Sixteen steps across a crowded patch of arginines: what a small binder learns from a bacterial peptidase-like domain

What is the most distinctive feature of this site? It is a lone aspartate, set on a strand among several arginines and a lysine. The target is a Peptidase C39-like domain-containing protein from Bacillales, and the binder is a helical miniprotein of 94 residues. Every structure and outcome here is computed, and none has been tested at the bench.

The target's sequence is: MVSQYDTSVKAAWRDSACGPTATHIVLSHYGLTYSINELYRTLGTTRLGLFTPCLIRNAKRLLGDDFVVARASVKTVMQLLDCHLPVLAKFDCFTSCTPWRKAYYRYHWVVLTDYYLQHGQLHFIGNSNGNIFTFDYATSAHALTFVQLTKRDSPLR
The starting design's sequence is: HIDEGYLRVLELLAGLSEEEFEELFHPSLSPEKARKAFERLAEQLGEDAGELLVDLAMEIRKTVANLVAAGMSASEAIRLARQAVRERREMARQ

The predicted pose of the binder on its target:
Amino acid sequence: MVSQYDTSVKAAWRDSACGPTATHIVLSHYGLTYSINELYRTLGTTRLGLFTPCLIRNAKRLLGDDFVVARASVKTVMQLLDCHLPVLAKFDCFTSCTPWRKAYYRYHWVVLTDYYLQHGQLHFIGNSNGNIFTFDYATSAHALTFVQLTKRDSPLR
Amino acid sequence: HIDEGYLRVLELLAGLSEEEFEELFHPSLSPEKARKAFERLAEQLGEDAGELLVDLAMEIRKTVANLVAAGMSASEAIRLARQAVRERREMARQ
């Protein structure tokens, strides 16, 4: 139930459902159980994916004042992960004139759960469709957008 | 029920003619010129919905440009983007 390709996800939506799936995983951390199909519709997902402004606008409306939904700096992401709060991240290599610059994903929404430093290099640990993976921040930074989706009054360190 | 500002943004984008949509979303239009054009359109919407319009439109442009970079014709990429916006508007009206 934590994969965009699960058979409960509407077949026509599966290939573009990574945003709703990542959001489902984050909301499950807070005990909220919206289906991927509900989130696909509610967040404004399209066949081209989930655009960041749509996610932010529609999640604010869905979740109300109890949640902070906003773009986040990498510094804010690290602070949230130190508090064991998951963070949404989008890989989107579709930037203006550098399509040859690679990142860990070309286009994908994931959930970040932790980070570590190795030889002074920042690495993130993420969840993609229920699968845990690790990537180097510096290599993918040009493609990354971070979105905070956290319940207010969550403990901070 | 749907966010009113979000619906107004979808109505504006989906209401562009095919010619207007192609001009604004064509990769040959520089990002700087495109942003200014969307900022002018956003004046109809007020500050909050206008900011959403510009942010969304610029992200759609990135998607179009990357579909073209991946080998799709500009006409096909733009048509697909327009179709996605119009489909989303229809879902939002329900």

Where does the binder sit? The aspartate is target Asp92, and binder helix 4 runs past it, between target Pro53 and Phe94. The binder's first loop faces target Arg57 and Arg61, while its helix 5 lies over the loop from Gly44 to Leu48. This starting design is the first working design.

What happens if helix 4 takes Asp55 to Asn and helix 5 takes Glu87 to Asp? Asp55 rests against target Pro53, and Glu87 forms a salt bridge with target Arg47. The pair is far inferior by the score, so the working design stays. Asn55 still touches Pro53, but Asp87 has no steady partner, and binder Gln94 gains a hydrogen bond to target Arg41. Less negative charge facing a basic surface may contribute, though the contacts do not fully explain so large a drop.

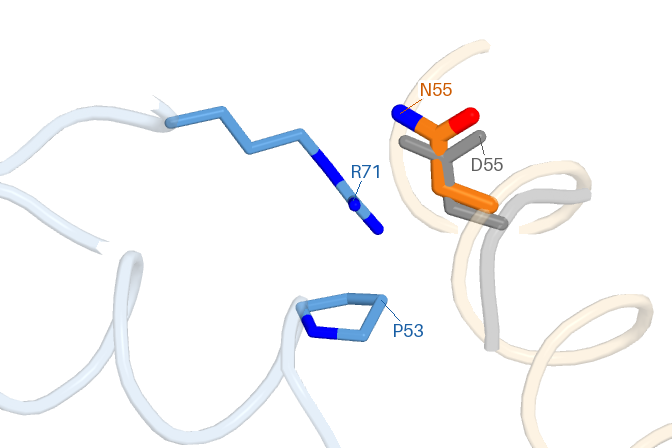
The Asp55 to Asn mutation beside target Pro53 and Arg71, with the old side chain in gray, the new one in orange and the target's residues in blue. Only one of the repeated predictions is pictured each time, with dashes for its possible hydrogen bonds; a bond that most other predictions lack is treated as absent in the text.

Can polar or bulkier side chains serve at three other contact points? The mutations are Leu52 to Gln on helix 4, with Ala84 to Glu and Glu87 to Tyr on helix 5. Leu52 packs against target Pro53 and Arg57, Ala84 against Thr46 and Leu48, and Glu87 pairs with Arg47. Together they are strongly disfavored by the calculation, and the working design is kept. The model gives no dependable placement, so no new contacts can be read. Polar Gln52 is probably a poorer match for Pro53 than leucine is.

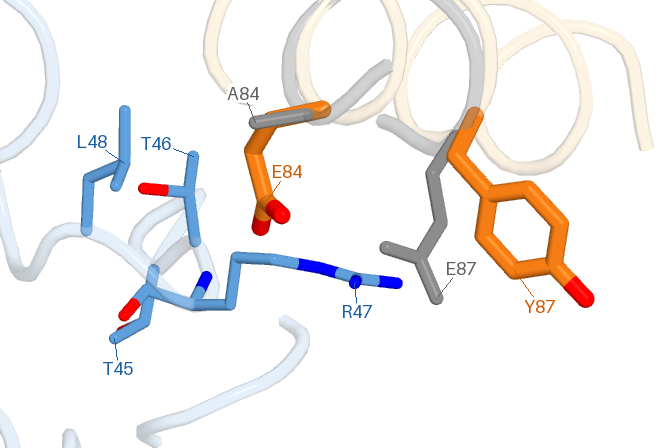
The Ala84 to Glu and Glu87 to Tyr mutations, laid onto the earlier design's pose, near target Thr45, Thr46, Arg47 and Leu48.

What if charge is added at both edges of the interface? Asn66 to Asp changes a helix 4 residue that lies on target Phe94 and hydrogen-bonds to its backbone. On helix 5, Ala84 to Met alters the contact with Thr46 and Leu48, and Met91 to Arg replaces a side chain resting on Trp13 and Arg41. Predicted affinity decreases greatly, and nothing is carried forward. The complex is not placed reliably, so the cause stays open; one plausible factor is Arg91 bringing positive charge towards target Arg41.

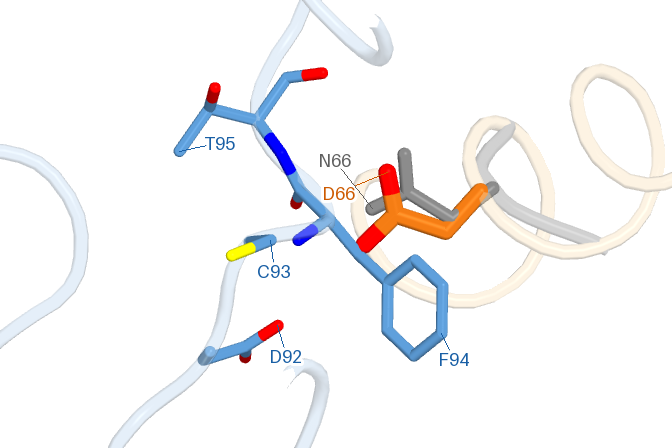
The Asn66 to Asp mutation, laid onto the earlier design's pose, near target Asp92, Cys93, Phe94 and Thr95.

How much does the middle of helix 4 depend on its present side chains? Here Leu52 to Ala trims the contact with target Pro53 and Arg57, and Ile60 to Leu reshapes one with Phe51. Glu59 to Gln removes the charge from a residue that pairs with Lys90, hydrogen-bonds to the backbone of Thr52 and packs on Phe51. The trio is predicted to be very harmful, and the working design does not change. Again the model finds no trustworthy arrangement. Gln59 cannot form a salt bridge with Lys90, which may be part of the loss.

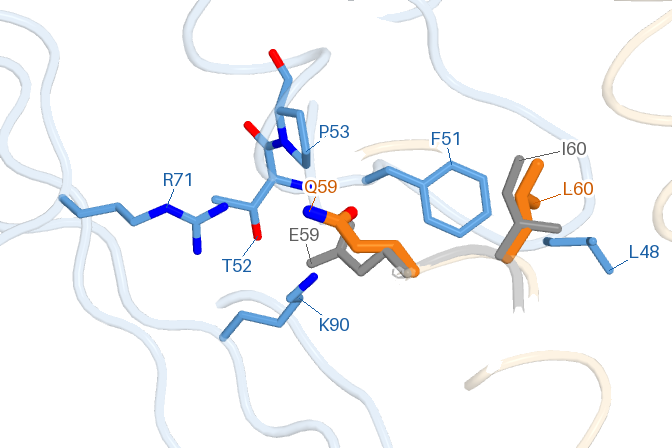
The Glu59 to Gln and Ile60 to Leu mutations, laid onto the earlier design's pose, with target Leu48, Phe51, Thr52, Pro53, Arg71 and Lys90.

What do an acid at the first position and an aromatic ring at position 52 do? His1 to Asp changes a loop residue with only a marginal contact to target Arg61. Leu52 to Phe enlarges the side chain that sits on Pro53 and Arg57. The modelled interaction gets much stronger, and both mutations enter the working design. Asp1 now forms a salt bridge with Arg61, and Phe52 reaches Cys54 as well as its old partners. Nearby, Tyr6 gains Arg57, Glu59 gains Pro53 and Thr63 gains Phe51. Added charge pairing and a larger nonpolar surface both fit the gain, but the two were not separated.

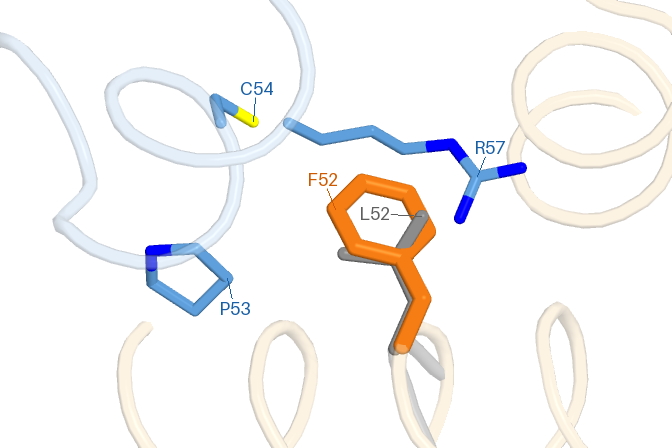
The Leu52 to Phe mutation against target Pro53, Cys54 and Arg57.

Is there room for a large ring further along helix 4? Ala69 to Tyr enlarges a residue that touches target Phe94, while Glu4 to Lys changes a helix 1 residue with no steady target contact. The pair is superior by the score, a plain gain, and becomes part of the working design. Tyr69 keeps Phe94 and adds Pro99 and Trp100; Lys4 still touches nothing steadily, and Thr63 loses Phe51. The tyrosine's extra aromatic surface is the likelier source, though the pair was not split.

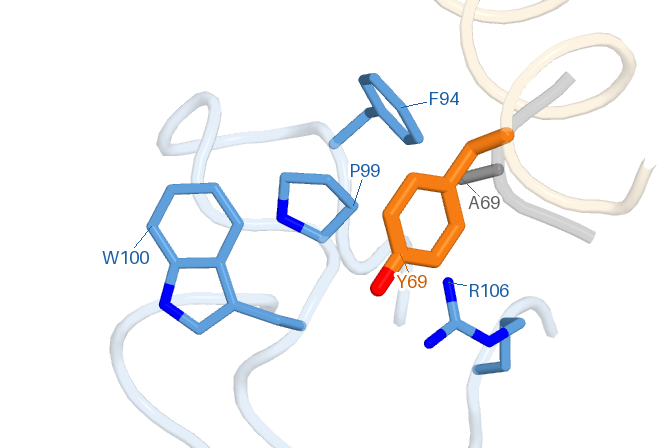
The Ala69 to Tyr mutation among target Phe94, Pro99, Trp100 and Arg106.

Can three contact residues be trimmed or recharged at once? Tyr6 to Phe removes a hydroxyl from a helix 1 residue lying on target Arg57 and Asn58. Glu59 to Asp shortens the partner of Lys90 and the Thr52 backbone, which also touches Phe51 and Pro53. Thr63 to Asp puts a charge where threonine touches Leu48. Predicted affinity decreases sharply, and the working design stands. Phe6 keeps only Arg57, Asp59 keeps only Pro53, and Asp63 packs on Phe51 but lies close to Asp92. That pairing of like charges is a reasonable suspect. Lys62 gains Thr95, which does not make up for the rest.

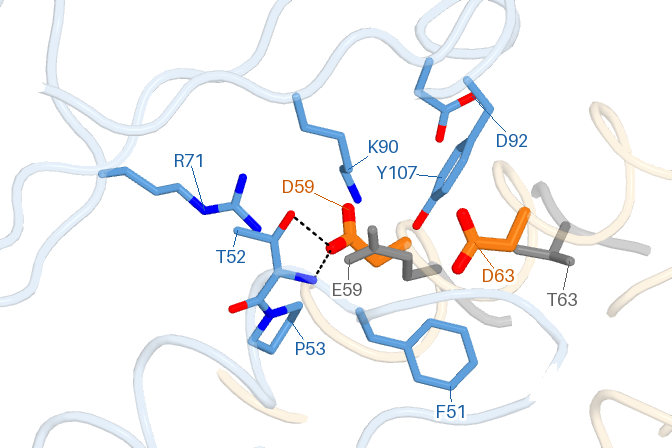
The Glu59 to Asp and Thr63 to Asp mutations near target Phe51, Thr52, Pro53, Arg71, Lys90, Asp92 and Tyr107.

Does it matter where the rings sit along helix 4? Phe52 to Ile and Tyr69 to Ser remove two, while Asn66 to Tyr adds one. Phe52 covers target Pro53, Cys54 and Arg57; Asn66 touches Phe94; Tyr69 spans Phe94, Pro99 and Trp100. The combination is heavily disfavored by the calculation, so all three are dropped. No pose is firm enough to show new contacts. Ile52 offers less surface than phenylalanine, which may matter, but the blame cannot be divided.

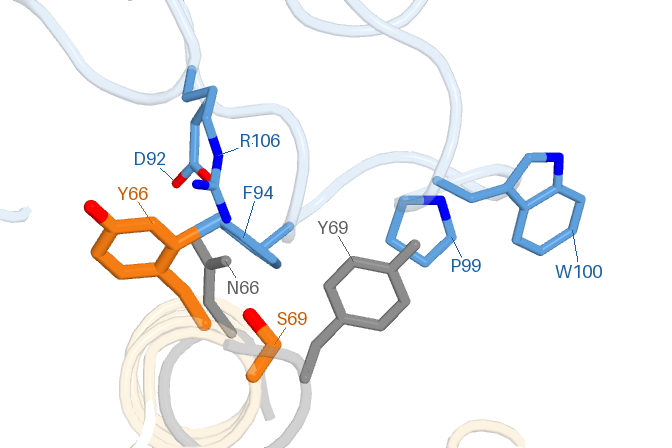
The Asn66 to Tyr and Tyr69 to Ser mutations, laid onto the earlier design's pose, near target Asp92, Phe94, Pro99, Trp100 and Arg106.

What if Glu59 to Asp returns with different company? It now comes with Thr63 to Ala, at the residue resting on target Leu48, and with Arg8 to Glu, on helix 1 away from any steady contact. This time the modelled interaction gets plainly stronger, and all three join the working design. Asp59 retains every contact glutamate had, including Lys90 and the Thr52 backbone, and Ala63 touches both Leu48 and Phe51. Asp55 gains a salt bridge with Arg71, Leu56 gains Pro53 and Lys62 gains Asp92, while Tyr69 loses Pro99. A small nonpolar residue probably suits the spot between Leu48 and Phe51, and aspartate at 59 is evidently not damaging in itself.

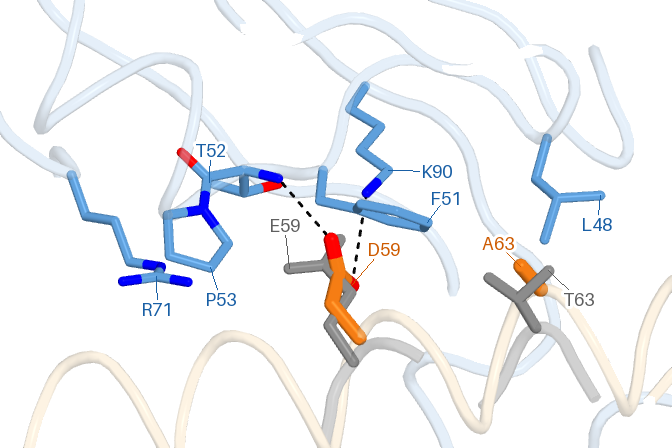
The Glu59 to Asp and Thr63 to Ala mutations with target Leu48, Phe51, Thr52, Pro53, Arg71 and Lys90.

Is the arginine on helix 5 essential? Arg88 hydrogen-bonds to the backbone of target Arg41 and Thr45 and packs on Gly44 and Thr46; Arg88 to Met removes its charge. Ile2 to Val trims a loop residue that only grazes Arg61. The pair is predicted to be neutral, and the working design is retained. Met88 keeps Thr46 and gains Phe51, Tyr6 gains a hydrogen bond to Asn58, and Tyr69 regains Pro99. New nonpolar contact may offset the lost hydrogen bonds.

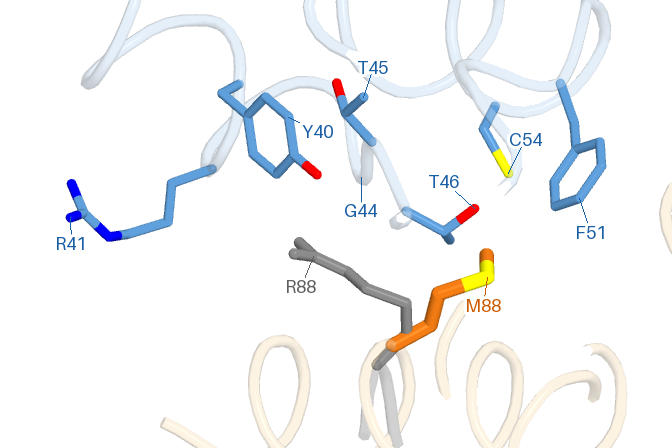
The Arg88 to Met mutation near target Tyr40, Arg41, Gly44, Thr45, Thr46, Phe51 and Cys54.

Could a ring replace the acid in the first loop? Asp3 forms a salt bridge with target Arg57 and packs on Arg61, and it becomes Phe. Alongside it, Ile60 to Leu alters the contact with Phe51. The pair is far inferior by the score, and neither is kept. Phe3 still packs on Arg61 but has no charge for Arg57, the likeliest reason for the fall. Leu60 still touches Phe51. Ile2 gains contact with Arg57, including a backbone hydrogen bond, while Asp1 loses its backbone hydrogen bond to Arg61 and Lys62 loses Asp92 and Thr95.

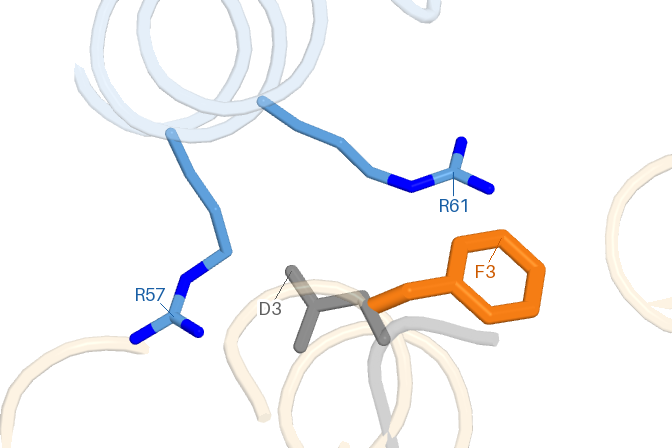
The Asp3 to Phe mutation facing target Arg57 and Arg61.

Would a longer acid do the same job at position 3? Asp3 to Glu keeps the charge facing target Arg57 and Arg61, and Tyr69 to Phe removes the hydroxyl from a ring resting on Phe94 and Arg106. The pair is predicted to be harmful, a plain loss, and the working design holds. Glu3 pairs with Arg61 instead of Arg57, while Phe69 keeps both of tyrosine's contacts. Ile2 gains Arg57 and Leu67 gains Leu48, but Asp1 again loses its backbone hydrogen bond to Arg61. The longer side chain may simply suit this pair of arginines less well.

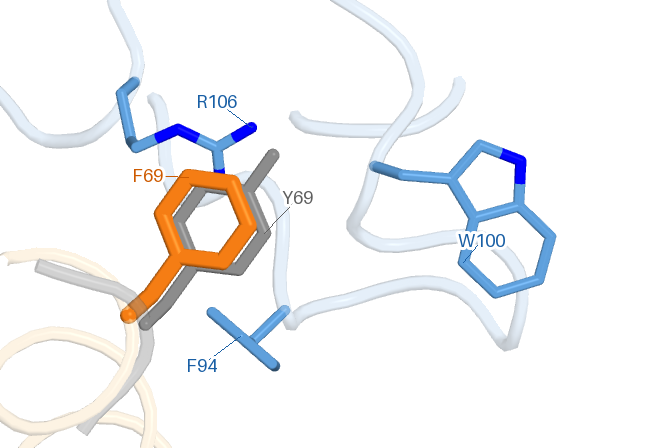
The Tyr69 to Phe mutation near target Phe94, Trp100 and Arg106.

Can nonpolar side chains at the rim be exchanged? Leu67 to Phe enlarges a helix 4 residue that only skims target Leu48, and Met91 to Ile reshapes a helix 5 residue packed on Arg41. Predicted affinity is essentially unchanged, so the working design remains. Phe67 settles on Leu48, Ile91 has only a faint contact with Arg41, and Lys62 loses Thr95. Small gains and losses may cancel.

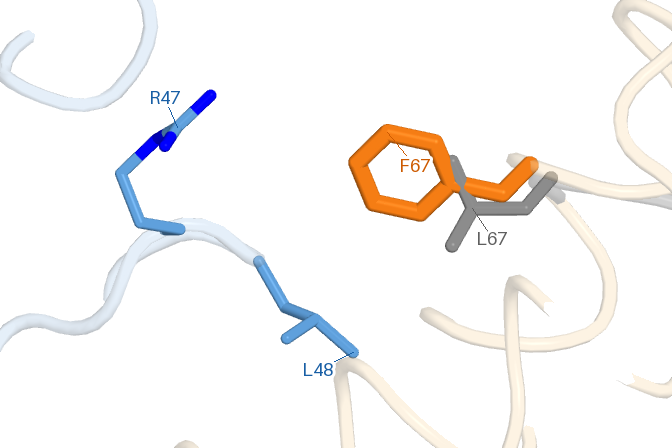
The Leu67 to Phe mutation near target Arg47 and Leu48.

What if both side chains around Phe94 become charged? Asn66 hydrogen-bonds to target Asp92 and packs on Phe94, and it becomes Arg. Tyr69, resting on Phe94 and Arg106, becomes Glu. The calculation favors neither version, and the mutations are not carried forward. Arg66 forms a salt bridge with Asp92, touches Phe94 and Tyr107, and hydrogen-bonds to the backbone of Leu48; Glu69 pairs with Arg106 and keeps Phe94. Arg88 loses its hydrogen bonds to the backbone of Arg41 and Thr45, which may offset the new charge pairs.

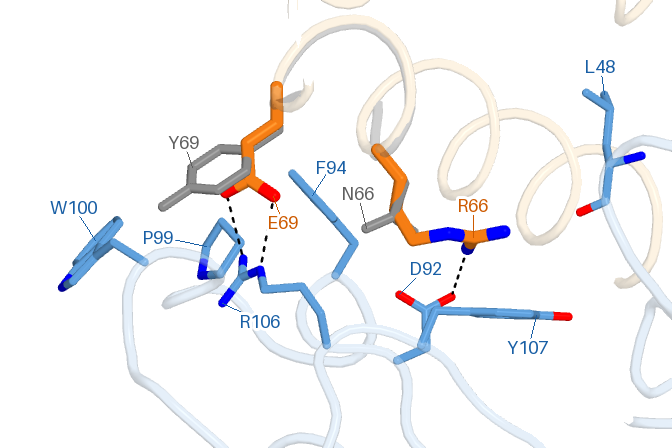
The Asn66 to Arg and Tyr69 to Glu mutations with target Leu48, Asp92, Phe94, Pro99, Trp100, Arg106 and Tyr107.

Do two further charge changes help? Lys62 to Arg keeps the positive charge beside target Asp92, Phe94 and Thr95, while Leu80 to Glu puts an acid on helix 5 where leucine only brushes Leu48. The pair is predicted to be harmless but no improvement, and the working design stays. Arg62 forms a salt bridge with Asp92 but loses Thr95, and Glu80 pairs with Arg47. Asn66 gains Tyr107 and Leu67 gains Leu48, whereas Arg88 loses Thr46 and Met91 loses Arg41. The losses on helix 5 may balance the new salt bridges.

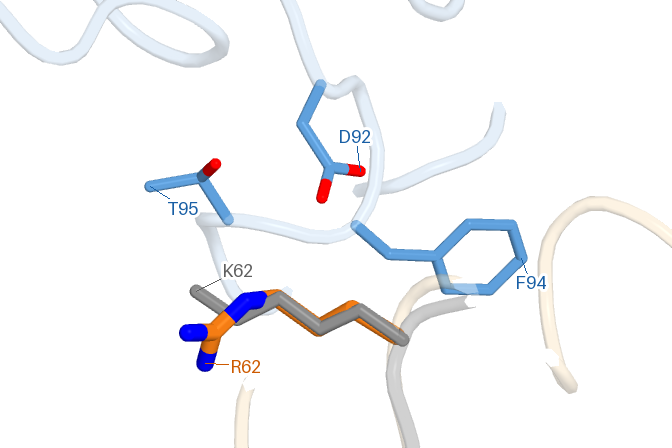
The Lys62 to Arg mutation near target Asp92, Phe94 and Thr95.

Can charges be removed, reversed and reshaped together? Asp55 to Asn affects a residue that touches target Pro53 and pairs with Arg71. Lys62 to Glu reverses the charge beside Asp92, Phe94 and Thr95. Arg88 to Lys changes the residue that hydrogen-bonds to the backbone of Arg41 and Thr45. The trio is predicted to be very harmful, and the working design is unchanged. No reliable pose emerges, so contacts cannot assign the blame, but Glu62 would place negative charge near Asp92.

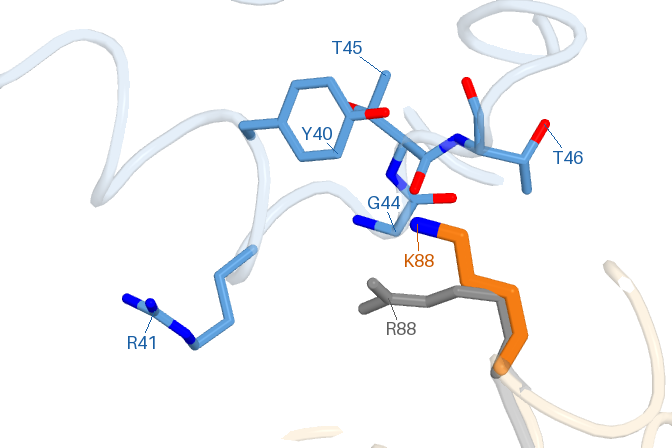
The Arg88 to Lys mutation, laid onto the earlier design's pose, near target Tyr40, Arg41, Gly44, Thr45 and Thr46.

Which design comes out best? It is the one set by Arg8 to Glu, Glu59 to Asp and Thr63 to Ala, on top of His1 to Asp, Leu52 to Phe, Glu4 to Lys and Ala69 to Tyr. It is far superior to the start by the score, with a confidently modelled interface.

The final design's sequence is: DIDKGYLEVLELLAGLSEEEFEELFHPSLSPEKARKAFERLAEQLGEDAGEFLVDLAMDIRKAVANLVYAGMSASEAIRLARQAVRERREMARQ

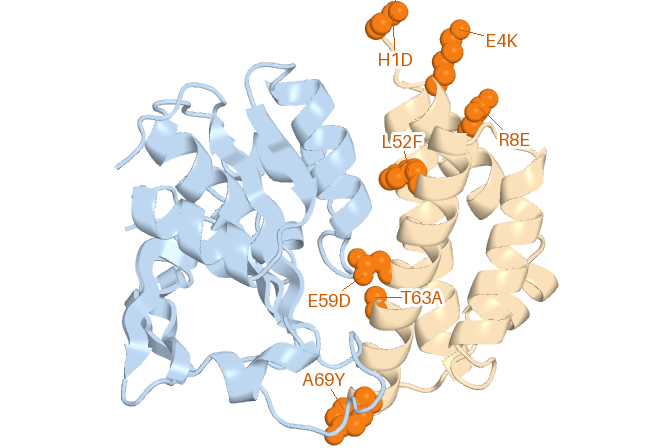
The whole final complex, with the target in pale blue, the binder in pale orange and the side chains that differ from the start as orange spheres.

What does this target want from a binder? The predictions favor acids in the first loop, where Asp1 and Asp3 meet target Arg57 and Arg61; at position 3, both Phe and Glu came in losing pairs. They favor a large aromatic at 52, over Pro53, Cys54 and Arg57, since Gln, Ala and Ile there all came in losing sets. Position 59 wants an acid for Lys90, and aspartate can serve. Position 55 also seems to want its acid, as both sets with asparagine fell badly. Position 63 suits a small nonpolar residue. At 69 a ring over Phe94 is favored, although Glu was tolerated alongside Arg66.

What should be avoided? Above all, negative charge close to target Asp92: acids at 62, 63 and 66 each appeared in a set that fell badly, though none was tried alone. Neutral or basic residues at 62 and 66 fit better. On helix 5, positive charge at 91, near Arg41, is a doubtful choice, while Arg88 looks replaceable by Met but came off badly as Lys in a mixed set. Because most mutations came in company, these are leanings to test one at a time.